# Nanobody substitutions against a gammaproteobacterial transcriptional regulator

The target was a transcriptional regulator from Gammaproteobacteria, possibly a single domain of it.

Target sequence: MVVVIDGLSQLEYDRTKPLPHKQQLALDRMDLKMDQGIQLPAGRQDSPNSLQRAQFVALQLIQAVEDGNEPMAAATCAYLAERIPELQQIMAEHKPTGMHLDLVFDRPFMNEMKIEFFDPSGAQ

Starting nanobody, numbered sequentially along the chain: EVQLVESGGGLVQPGRSLTLSCAASGFTVRDAGLGWYRQAPGKQRELVAAILLRTPTYADSVKGRFTISRDNAKNSIYLQMNSLRPEDTALYYCAADDFSDAEEYWGQGTQVTVSS

This is the structural model for those sequences.
Amino acid sequence: MVVVIDGLSQLEYDRTKPLPHKQQLALDRMDLKMDQGIQLPAGRQDSPNSLQRAQFVALQLIQAVEDGNEPMAAATCAYLAERIPELQQIMAEHKPTGMHLDLVFDRPFMNEMKIEFFDPSGAQ
Amino acid sequence: EVQLVESGGGLVQPGRSLTLSCAASGFTVRDAGLGWYRQAPGKQRELVAAILLRTPTYADSVKGRFTISRDNAKNSIYLQMNSLRPEDTALYYCAADDFSDAEEYWGQGTQVTVSS
């Protein structure tokens, strides 16, 4: 899983390495606190599902990376990687209107791969 | 050494207010998940209020009555308890998840008793 800010890789999380038991318990305590509800840009969620929790934690991860808060960045990154196994990238882009956050499930960071050979009309 | 020290508990009449304080040392409250828990006699410990990252959250039983806050300059956490009820009677604990070591730290607790 890769954290990307303005097109640049900032963090990579290796899911093949086992998470220590102490850190697994810390993720459970994060979920315990979110069970009481979370505030998202779209509004408050009193009973957040896993994707809503991922959005909340991802917003905090980007802020932690930008603030240089390495402990918080590591904890939030571990949460997302372990709780959302399909998550490939967390992409943030700073625009004049504010920060834009995307959760990417279908492709790795290594630039977007185009599957042009599945187009039977594109014989080039 | 990490320490959390609660204060401000006591005996109060229903409808009154109390402020609980929790002084932290050995870690920075800004970089931790923070919580106030309570345990009434014969009941399980419950999370009452939390600051996971930046936004406070509350148990339904205390929403609109209790406010959690932190003061990064004093390295302290607070619980403002308004409109207290007899069912709020419990031992109140301050707790922190220090993200730097993934450890959970607890205070010793402060007793709140709401009775006429």

All structures and binding effects described here were predicted by computer, and none was measured.

Candidate 1. The binder's CDR3 loop received glycine in place of Ser100 and aspartate in place of Glu103. Predicted binding was essentially unchanged, so the starting design remained the running best. Ser100 had rested against the target's Pro71, which glycine only grazed, while aspartate kept the salt bridge to the target's Lys22. A shorter acid apparently served as well, and the serine's packing seemed dispensable.

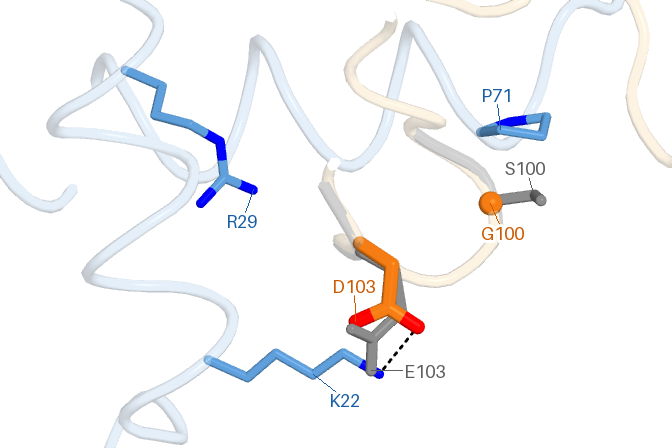
Aspartate in place of Glu103 and glycine in place of Ser100, with old side chains gray, new ones orange, and target residues Lys22, Arg29 and Pro71 blue. These views use one predicted model apiece and draw its polar contacts as dashes; some don't hold up in repeat predictions, and the text doesn't count them.

Candidate 2. Leucine went in place of Asp31 in CDR1, and glutamine in place of Arg54 in CDR2. The result was a predicted loss. Position 31 traded its hydrogen bond to the target's Asn69 for simple packing. Gln54 lay against the target's Gln63 and Met72 but lacked arginine's salt bridge to Asp67. Either missing polar interaction could have contributed.

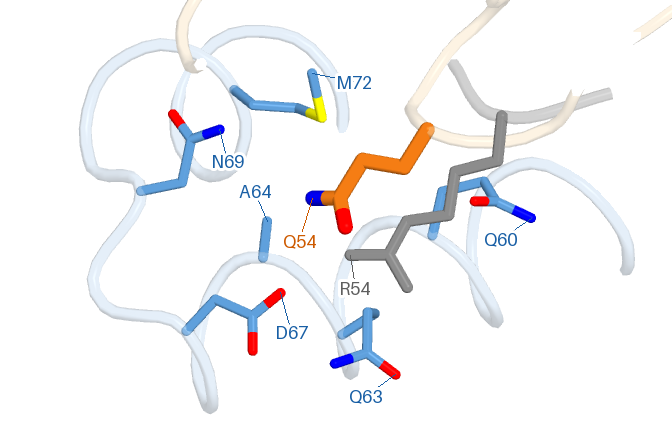
Glutamine in place of Arg54, near the target's Gln63, Asp67 and Met72.

Candidate 3. With serine in place of Gly33 in CDR1 and isoleucine in place of Phe99 in CDR3, predicted binding was greatly reduced. No reliable complex emerged, leaving only the old contacts as a guide. Gly33 had scarcely reached the target's Lys33, whereas Phe99 had covered its Pro71, Met72 and Ala75. A branched side chain may have fitted that nonpolar helical patch less well than a ring, though serine could share the blame.

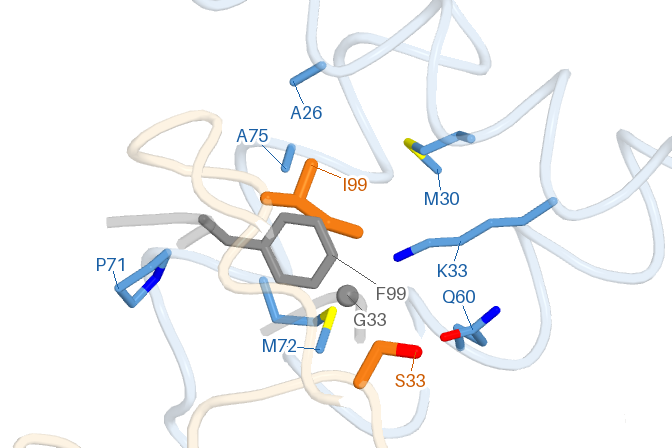
Isoleucine in place of Phe99 and serine in place of Gly33, with the target's Lys33, Pro71, Met72 and Ala75.

Candidate 4. CDR3 took glutamine in place of Asp97 and aspartate in place of Ala102. This was predicted to diminish binding sharply, and the binder could not be placed with confidence. Asp97 had formed salt bridges with the target's Arg29 and Lys33, which neutral glutamine cannot do. Ala102 had nestled against the target's Lys22 and Gln23, its backbone hydrogen-bonded to Arg29, perhaps leaving little room for aspartate.

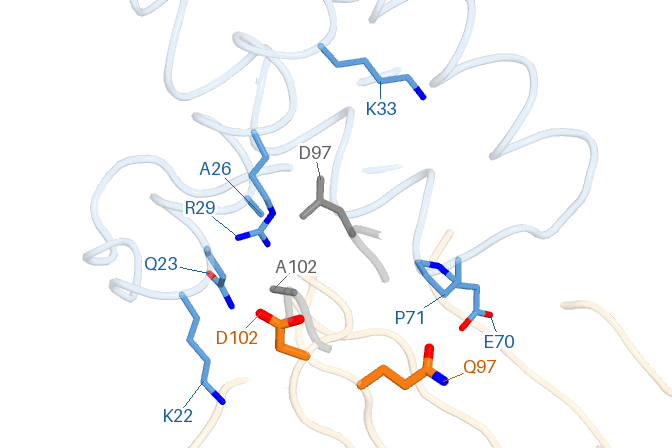
Aspartate in place of Ala102 and glutamine in place of Asp97, with the target's Lys22, Gln23, Arg29 and Lys33.

Candidate 5. The substitutions were tyrosine in place of Leu34 in CDR1 and glycine in place of Asp101 in CDR3. Predicted binding was reduced. Leu34 had only brushed the target's Lys33, and tyrosine found no consistent partner. Position 101 lost its backbone hydrogen bond to the target's Lys22. Glycine may have loosened the loop, or the bulky tyrosine may have disturbed the nanobody's own packing.

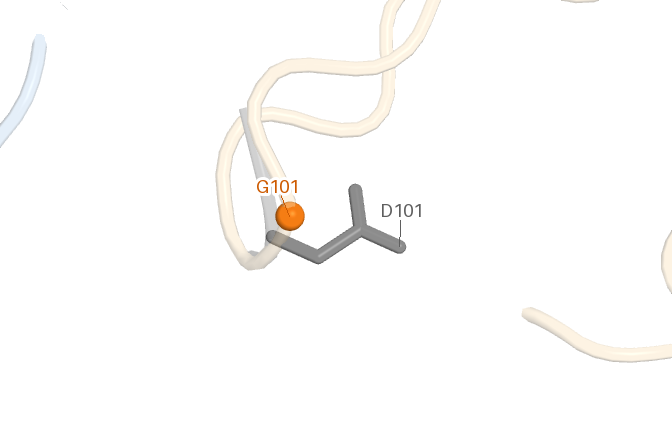
Glycine in place of Asp101, with no target residue near enough to be drawn.

Candidate 6. Phenylalanine in place of Leu52 in CDR2, together with arginine in place of Ser100, left predicted binding about the same, and neither was kept. The ring met the same target residues as leucine: Met30, Lys33, Met34 and Phe56. Arginine, like serine, leaned on the target's Pro71. The largely hydrophobic patch facing position 52 seemed to accept extra bulk without rewarding it.

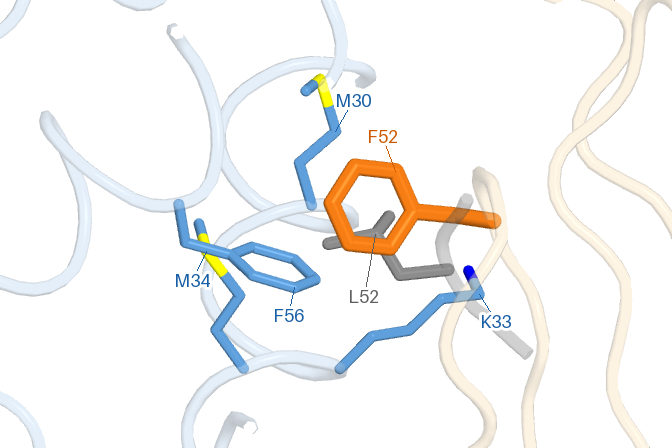
Phenylalanine in place of Leu52, among the target's Met30, Lys33, Met34 and Phe56.

Candidate 7. This candidate carried asparagine in place of Asp31 and isoleucine in place of Arg54. Predicted binding was improved, making it the running best. Asn31 kept the hydrogen bond to the target's Asn69 and added packing against Pro71. Ile54 gave up the salt bridge to the target's Asp67 but lay against Gln60 and Gln63, with a backbone hydrogen bond to Gln60. That bridge was therefore expendable, suggesting that candidate 2 had suffered from its missing hydrogen bond or from a poorer fit of glutamine.

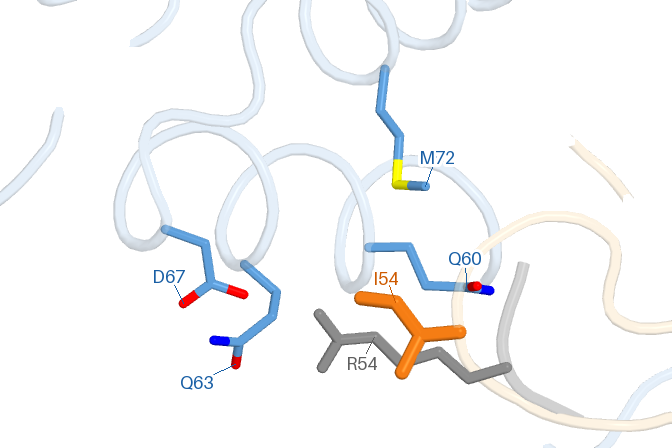
Isoleucine in place of Arg54, beside the target's Gln60, Gln63 and Asp67.

Candidate 8. Valine in place of Leu52 and aspartate in place of Glu104 in CDR3 brought a large predicted loss, with no trustworthy binding arrangement. Both substitutions preserved chemical character while shortening the side chain. Valine may have underfilled the patch around the target's Met30 and Phe56, or aspartate may have fallen short of its Arg29, the salt-bridge partner of Glu104.

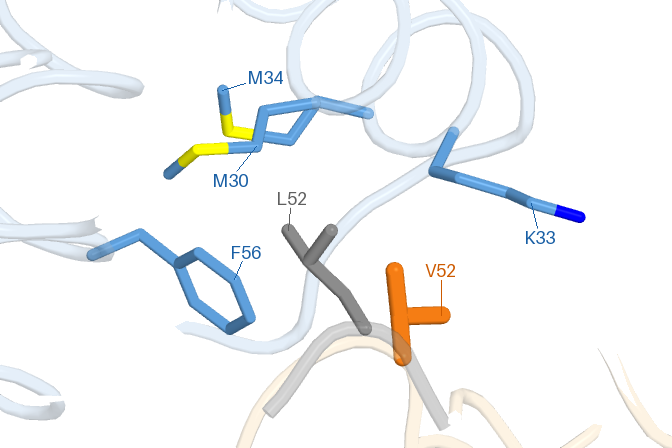
Valine in place of Leu52, with the target's Met30, Lys33, Met34 and Phe56.

Candidate 9. Leucine was tried in place of Phe99, with serine in place of Asp101. The pair was predicted to diminish binding. Leucine still touched the target's Pro71, Met72 and Ala75, and Ser101 made a backbone hydrogen bond to Lys22, which Asp101 only skimmed in the running best. Elsewhere, framework residue Leu47 lost its backbone hydrogen bond to the target's Gln36, and Glu103 no longer packed against Lys22. As in candidate 3, removing the aromatic ring was a plausible but unproven cause.

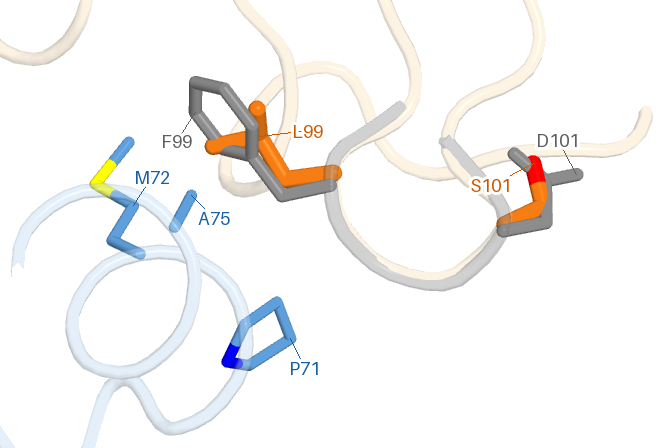
Leucine in place of Phe99 and serine in place of Asp101, with the target's Pro71, Met72 and Ala75.

Candidate 10. The binder received leucine in place of Thr55 in CDR2 and glycine in place of Asp97. Predicted binding was reduced severely, and the modelled complex was uncertain. Thr55 had sat against the target's Phe56, where leucine might have been crowded. Glycine also removed the acid that paired with the target's Arg29 and Lys33, so the parallel with candidate 4 pointed toward Asp97.

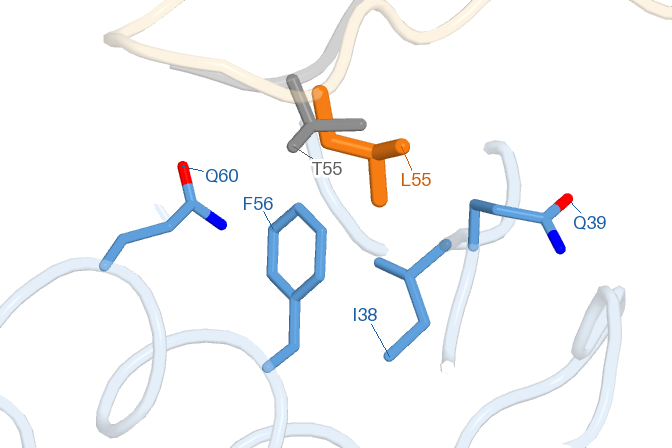
Leucine in place of Thr55, overlaid on the earlier design's pose, near the target's Ile38, Gln39 and Phe56.

Candidate 11. With glutamine in place of Arg30 in CDR1 and threonine in place of Leu53 in CDR2, predicted binding was roughly unchanged, and the running best stood. Gln30 kept a backbone hydrogen bond to the target's Asn69 but lost arginine's bond to the Asp67 backbone. Thr53 left the target's Met72 and Thr76 while staying against Gln60 and adding a backbone hydrogen bond to it, which may have offset the losses.

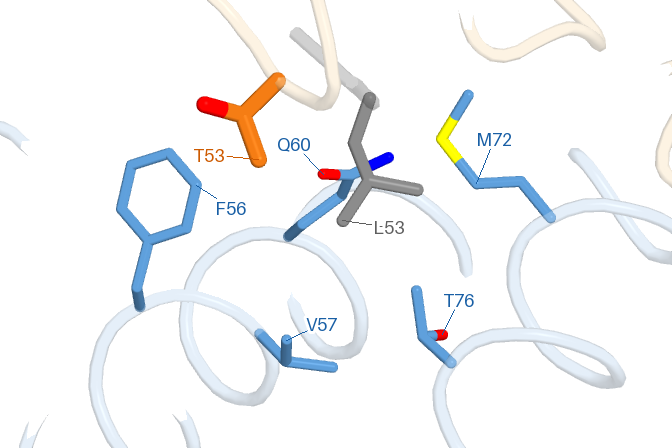
Threonine in place of Leu53, near the target's Gln60, Met72 and Thr76.

Candidate 12. Tryptophan went in place of Ser100, and aspartate in place of Ala102. A large predicted loss followed, without a dependable structure. Ser100 had hardly contacted the target's Pro71, and the position had tolerated glycine and arginine. Suspicion thus fell on aspartate, shared with candidate 4, in alanine's spot beside the target's Lys22 and Gln23, although tryptophan's bulk could not be excluded.

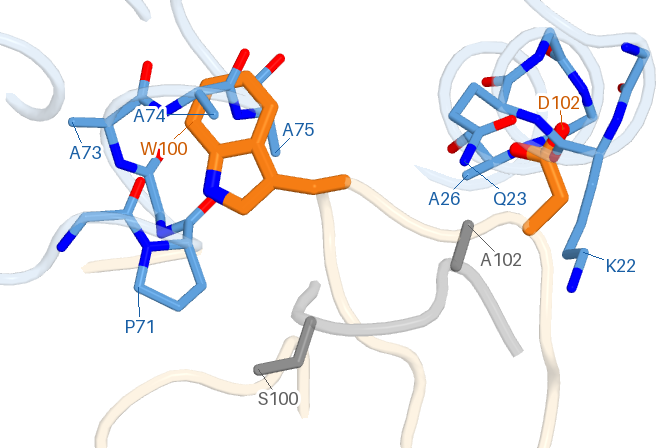
Tryptophan in place of Ser100 and aspartate in place of Ala102, overlaid on the earlier design's pose, with the target's Lys22, Gln23 and Pro71.

Candidate 13. CDR2 took lysine in place of Leu52 and isoleucine in place of Leu53. Predicted binding was strongly reduced, and the binder's placement was unclear. Lysine would have brought a charge into the patch lined by the target's Met30, Met34 and Phe56, next to its positive Lys33. That seemed the likelier problem, since position 53 had already accepted threonine, which branches as isoleucine does.

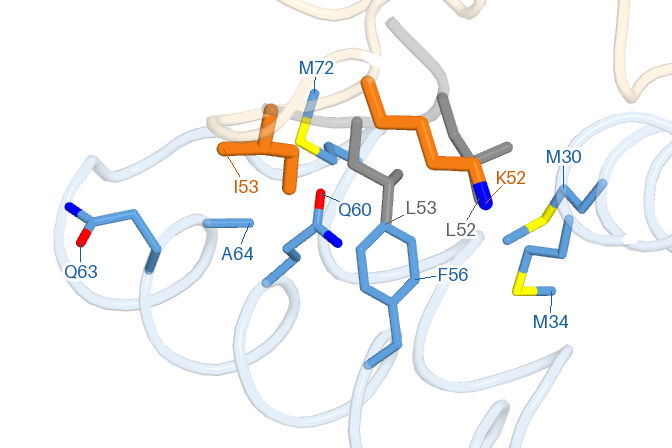
Isoleucine in place of Leu53 and lysine in place of Leu52, overlaid on the earlier design's pose, with the target's Met30, Met34, Phe56 and Met72.

Candidate 14. Tryptophan in place of Gly33 and serine in place of Glu103 were predicted to boost binding, and both entered the running best. Glycine had made no lasting contact, but tryptophan lay across the target's Met30, Lys33, Met34 and Phe56, plausibly burying more nonpolar surface. The binder's Leu52 left Met30 and reached the target's Gln60 and Met72, while framework residue Tyr37 gained a hydrogen bond to Lys33. Ser103 held the target's Lys22 through a hydrogen bond instead of a salt bridge.

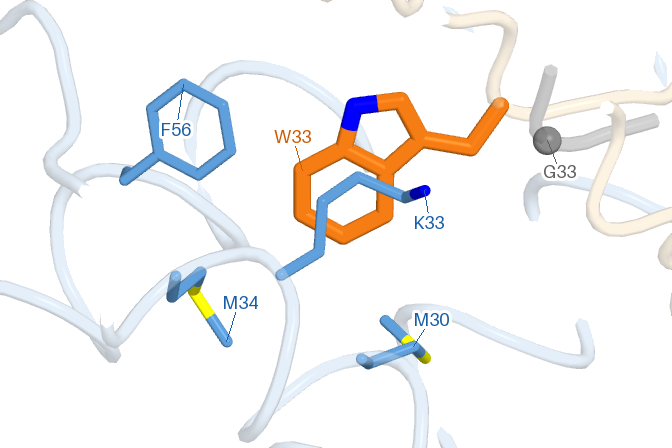
Tryptophan in place of Gly33, with the target's Met30, Lys33, Met34 and Phe56.

Candidate 15. Serine went in place of Thr28 in CDR1, and glutamate in place of Ser103. The outcome was a predicted gain, and this candidate became the running best. Position 28 had no stable target contact before or after, and Glu103 dropped the hydrogen bond to the target's Lys22, merely grazing Arg29. These local contacts did not explain the gain. The binder seemed to have shifted: Tyr37 switched its hydrogen bond to the target's Gln36, Thr55 bonded to the backbone of the target's Gln39, and Trp33 left Met30.

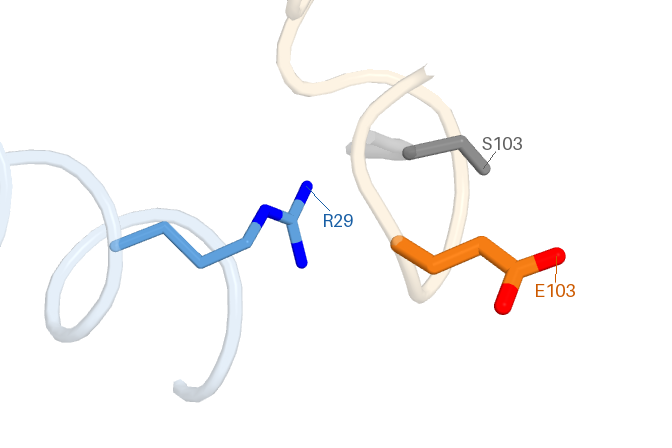
Glutamate in place of Ser103, with the preceding binder overlaid on this candidate's pose, near the target's Arg29.

Candidate 16. With phenylalanine in place of Trp33 and leucine in place of Pro56 in CDR2, predicted binding was greatly reduced. The smaller ring still rested on the target's Lys33, while leucine lost proline's faint contact with Gln39. The binder's Arg30 let go of the target's Asn69, although Leu52 and Thr55 gained packing on the target's Phe56. These mixed changes did not account for so large an effect, but losing tryptophan's breadth or proline's rigidity may have unsettled the loops.

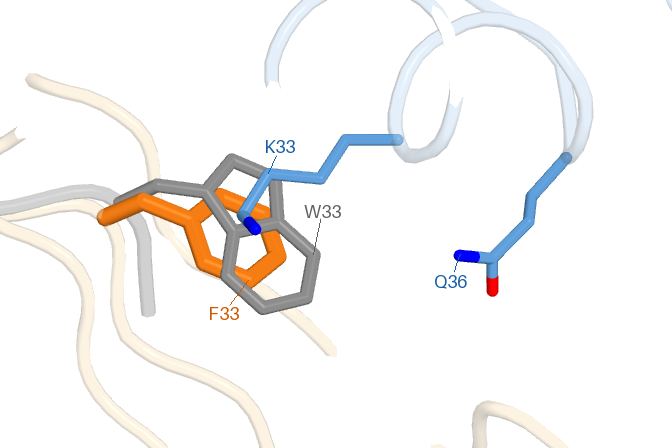
Phenylalanine in place of Trp33, beside the target's Lys33 and Gln36.

The best design overall was candidate 15, whose predicted binding was greatly improved over the start and whose interface was modelled with confidence. It carried serine in place of Thr28, asparagine in place of Asp31, tryptophan in place of Gly33 and isoleucine in place of Arg54, with position 103 back at glutamate.

Final sequence: EVQLVESGGGLVQPGRSLTLSCAASGFSVRNAWLGWYRQAPGKQRELVAAILLITPTYADSVKGRFTISRDNAKNSIYLQMNSLRPEDTALYYCAADDFSDAEEYWGQGTQVTVSS

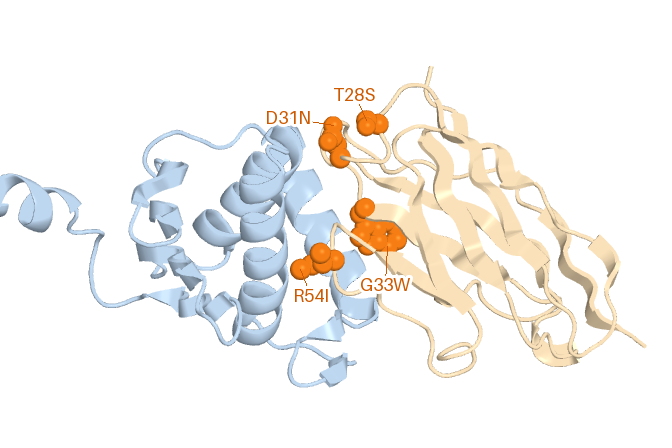
The final complex, with the target pale blue, the binder pale orange and the side chains that differ from the start as orange spheres.

The predictions favored a binder that met the target's basic helix with acids and aromatic rings. In the final complex, the binder's Asp97 formed salt bridges with Arg29 and Lys33, Glu104 paired with Lys33, and Trp33 lay against that same lysine. The binder's Phe99 now covered the target's Ala26, Met30, Lys33 and Ala75. The predictions also favored leucine or phenylalanine at binder position 52, isoleucine at 54 against the target's Leu59 and Gln63, and asparagine at 31 to hydrogen-bond with the target's Asn69. Small alanine appeared to suit position 102, whose backbone bonded to the target's Arg29, while binder positions 30, 53, 100 and 103 allowed some variety.

Predicted losses accompanied removing the binder's acid at 97, shortening it at 104, shrinking or charging 52, replacing the ring at 99, and placing leucine at 31 or aspartate at 102. They also followed replacing Asp101, or changing Trp33 and Pro56 together. Because every substitution was tested with a partner, each of these preferences remained an inference.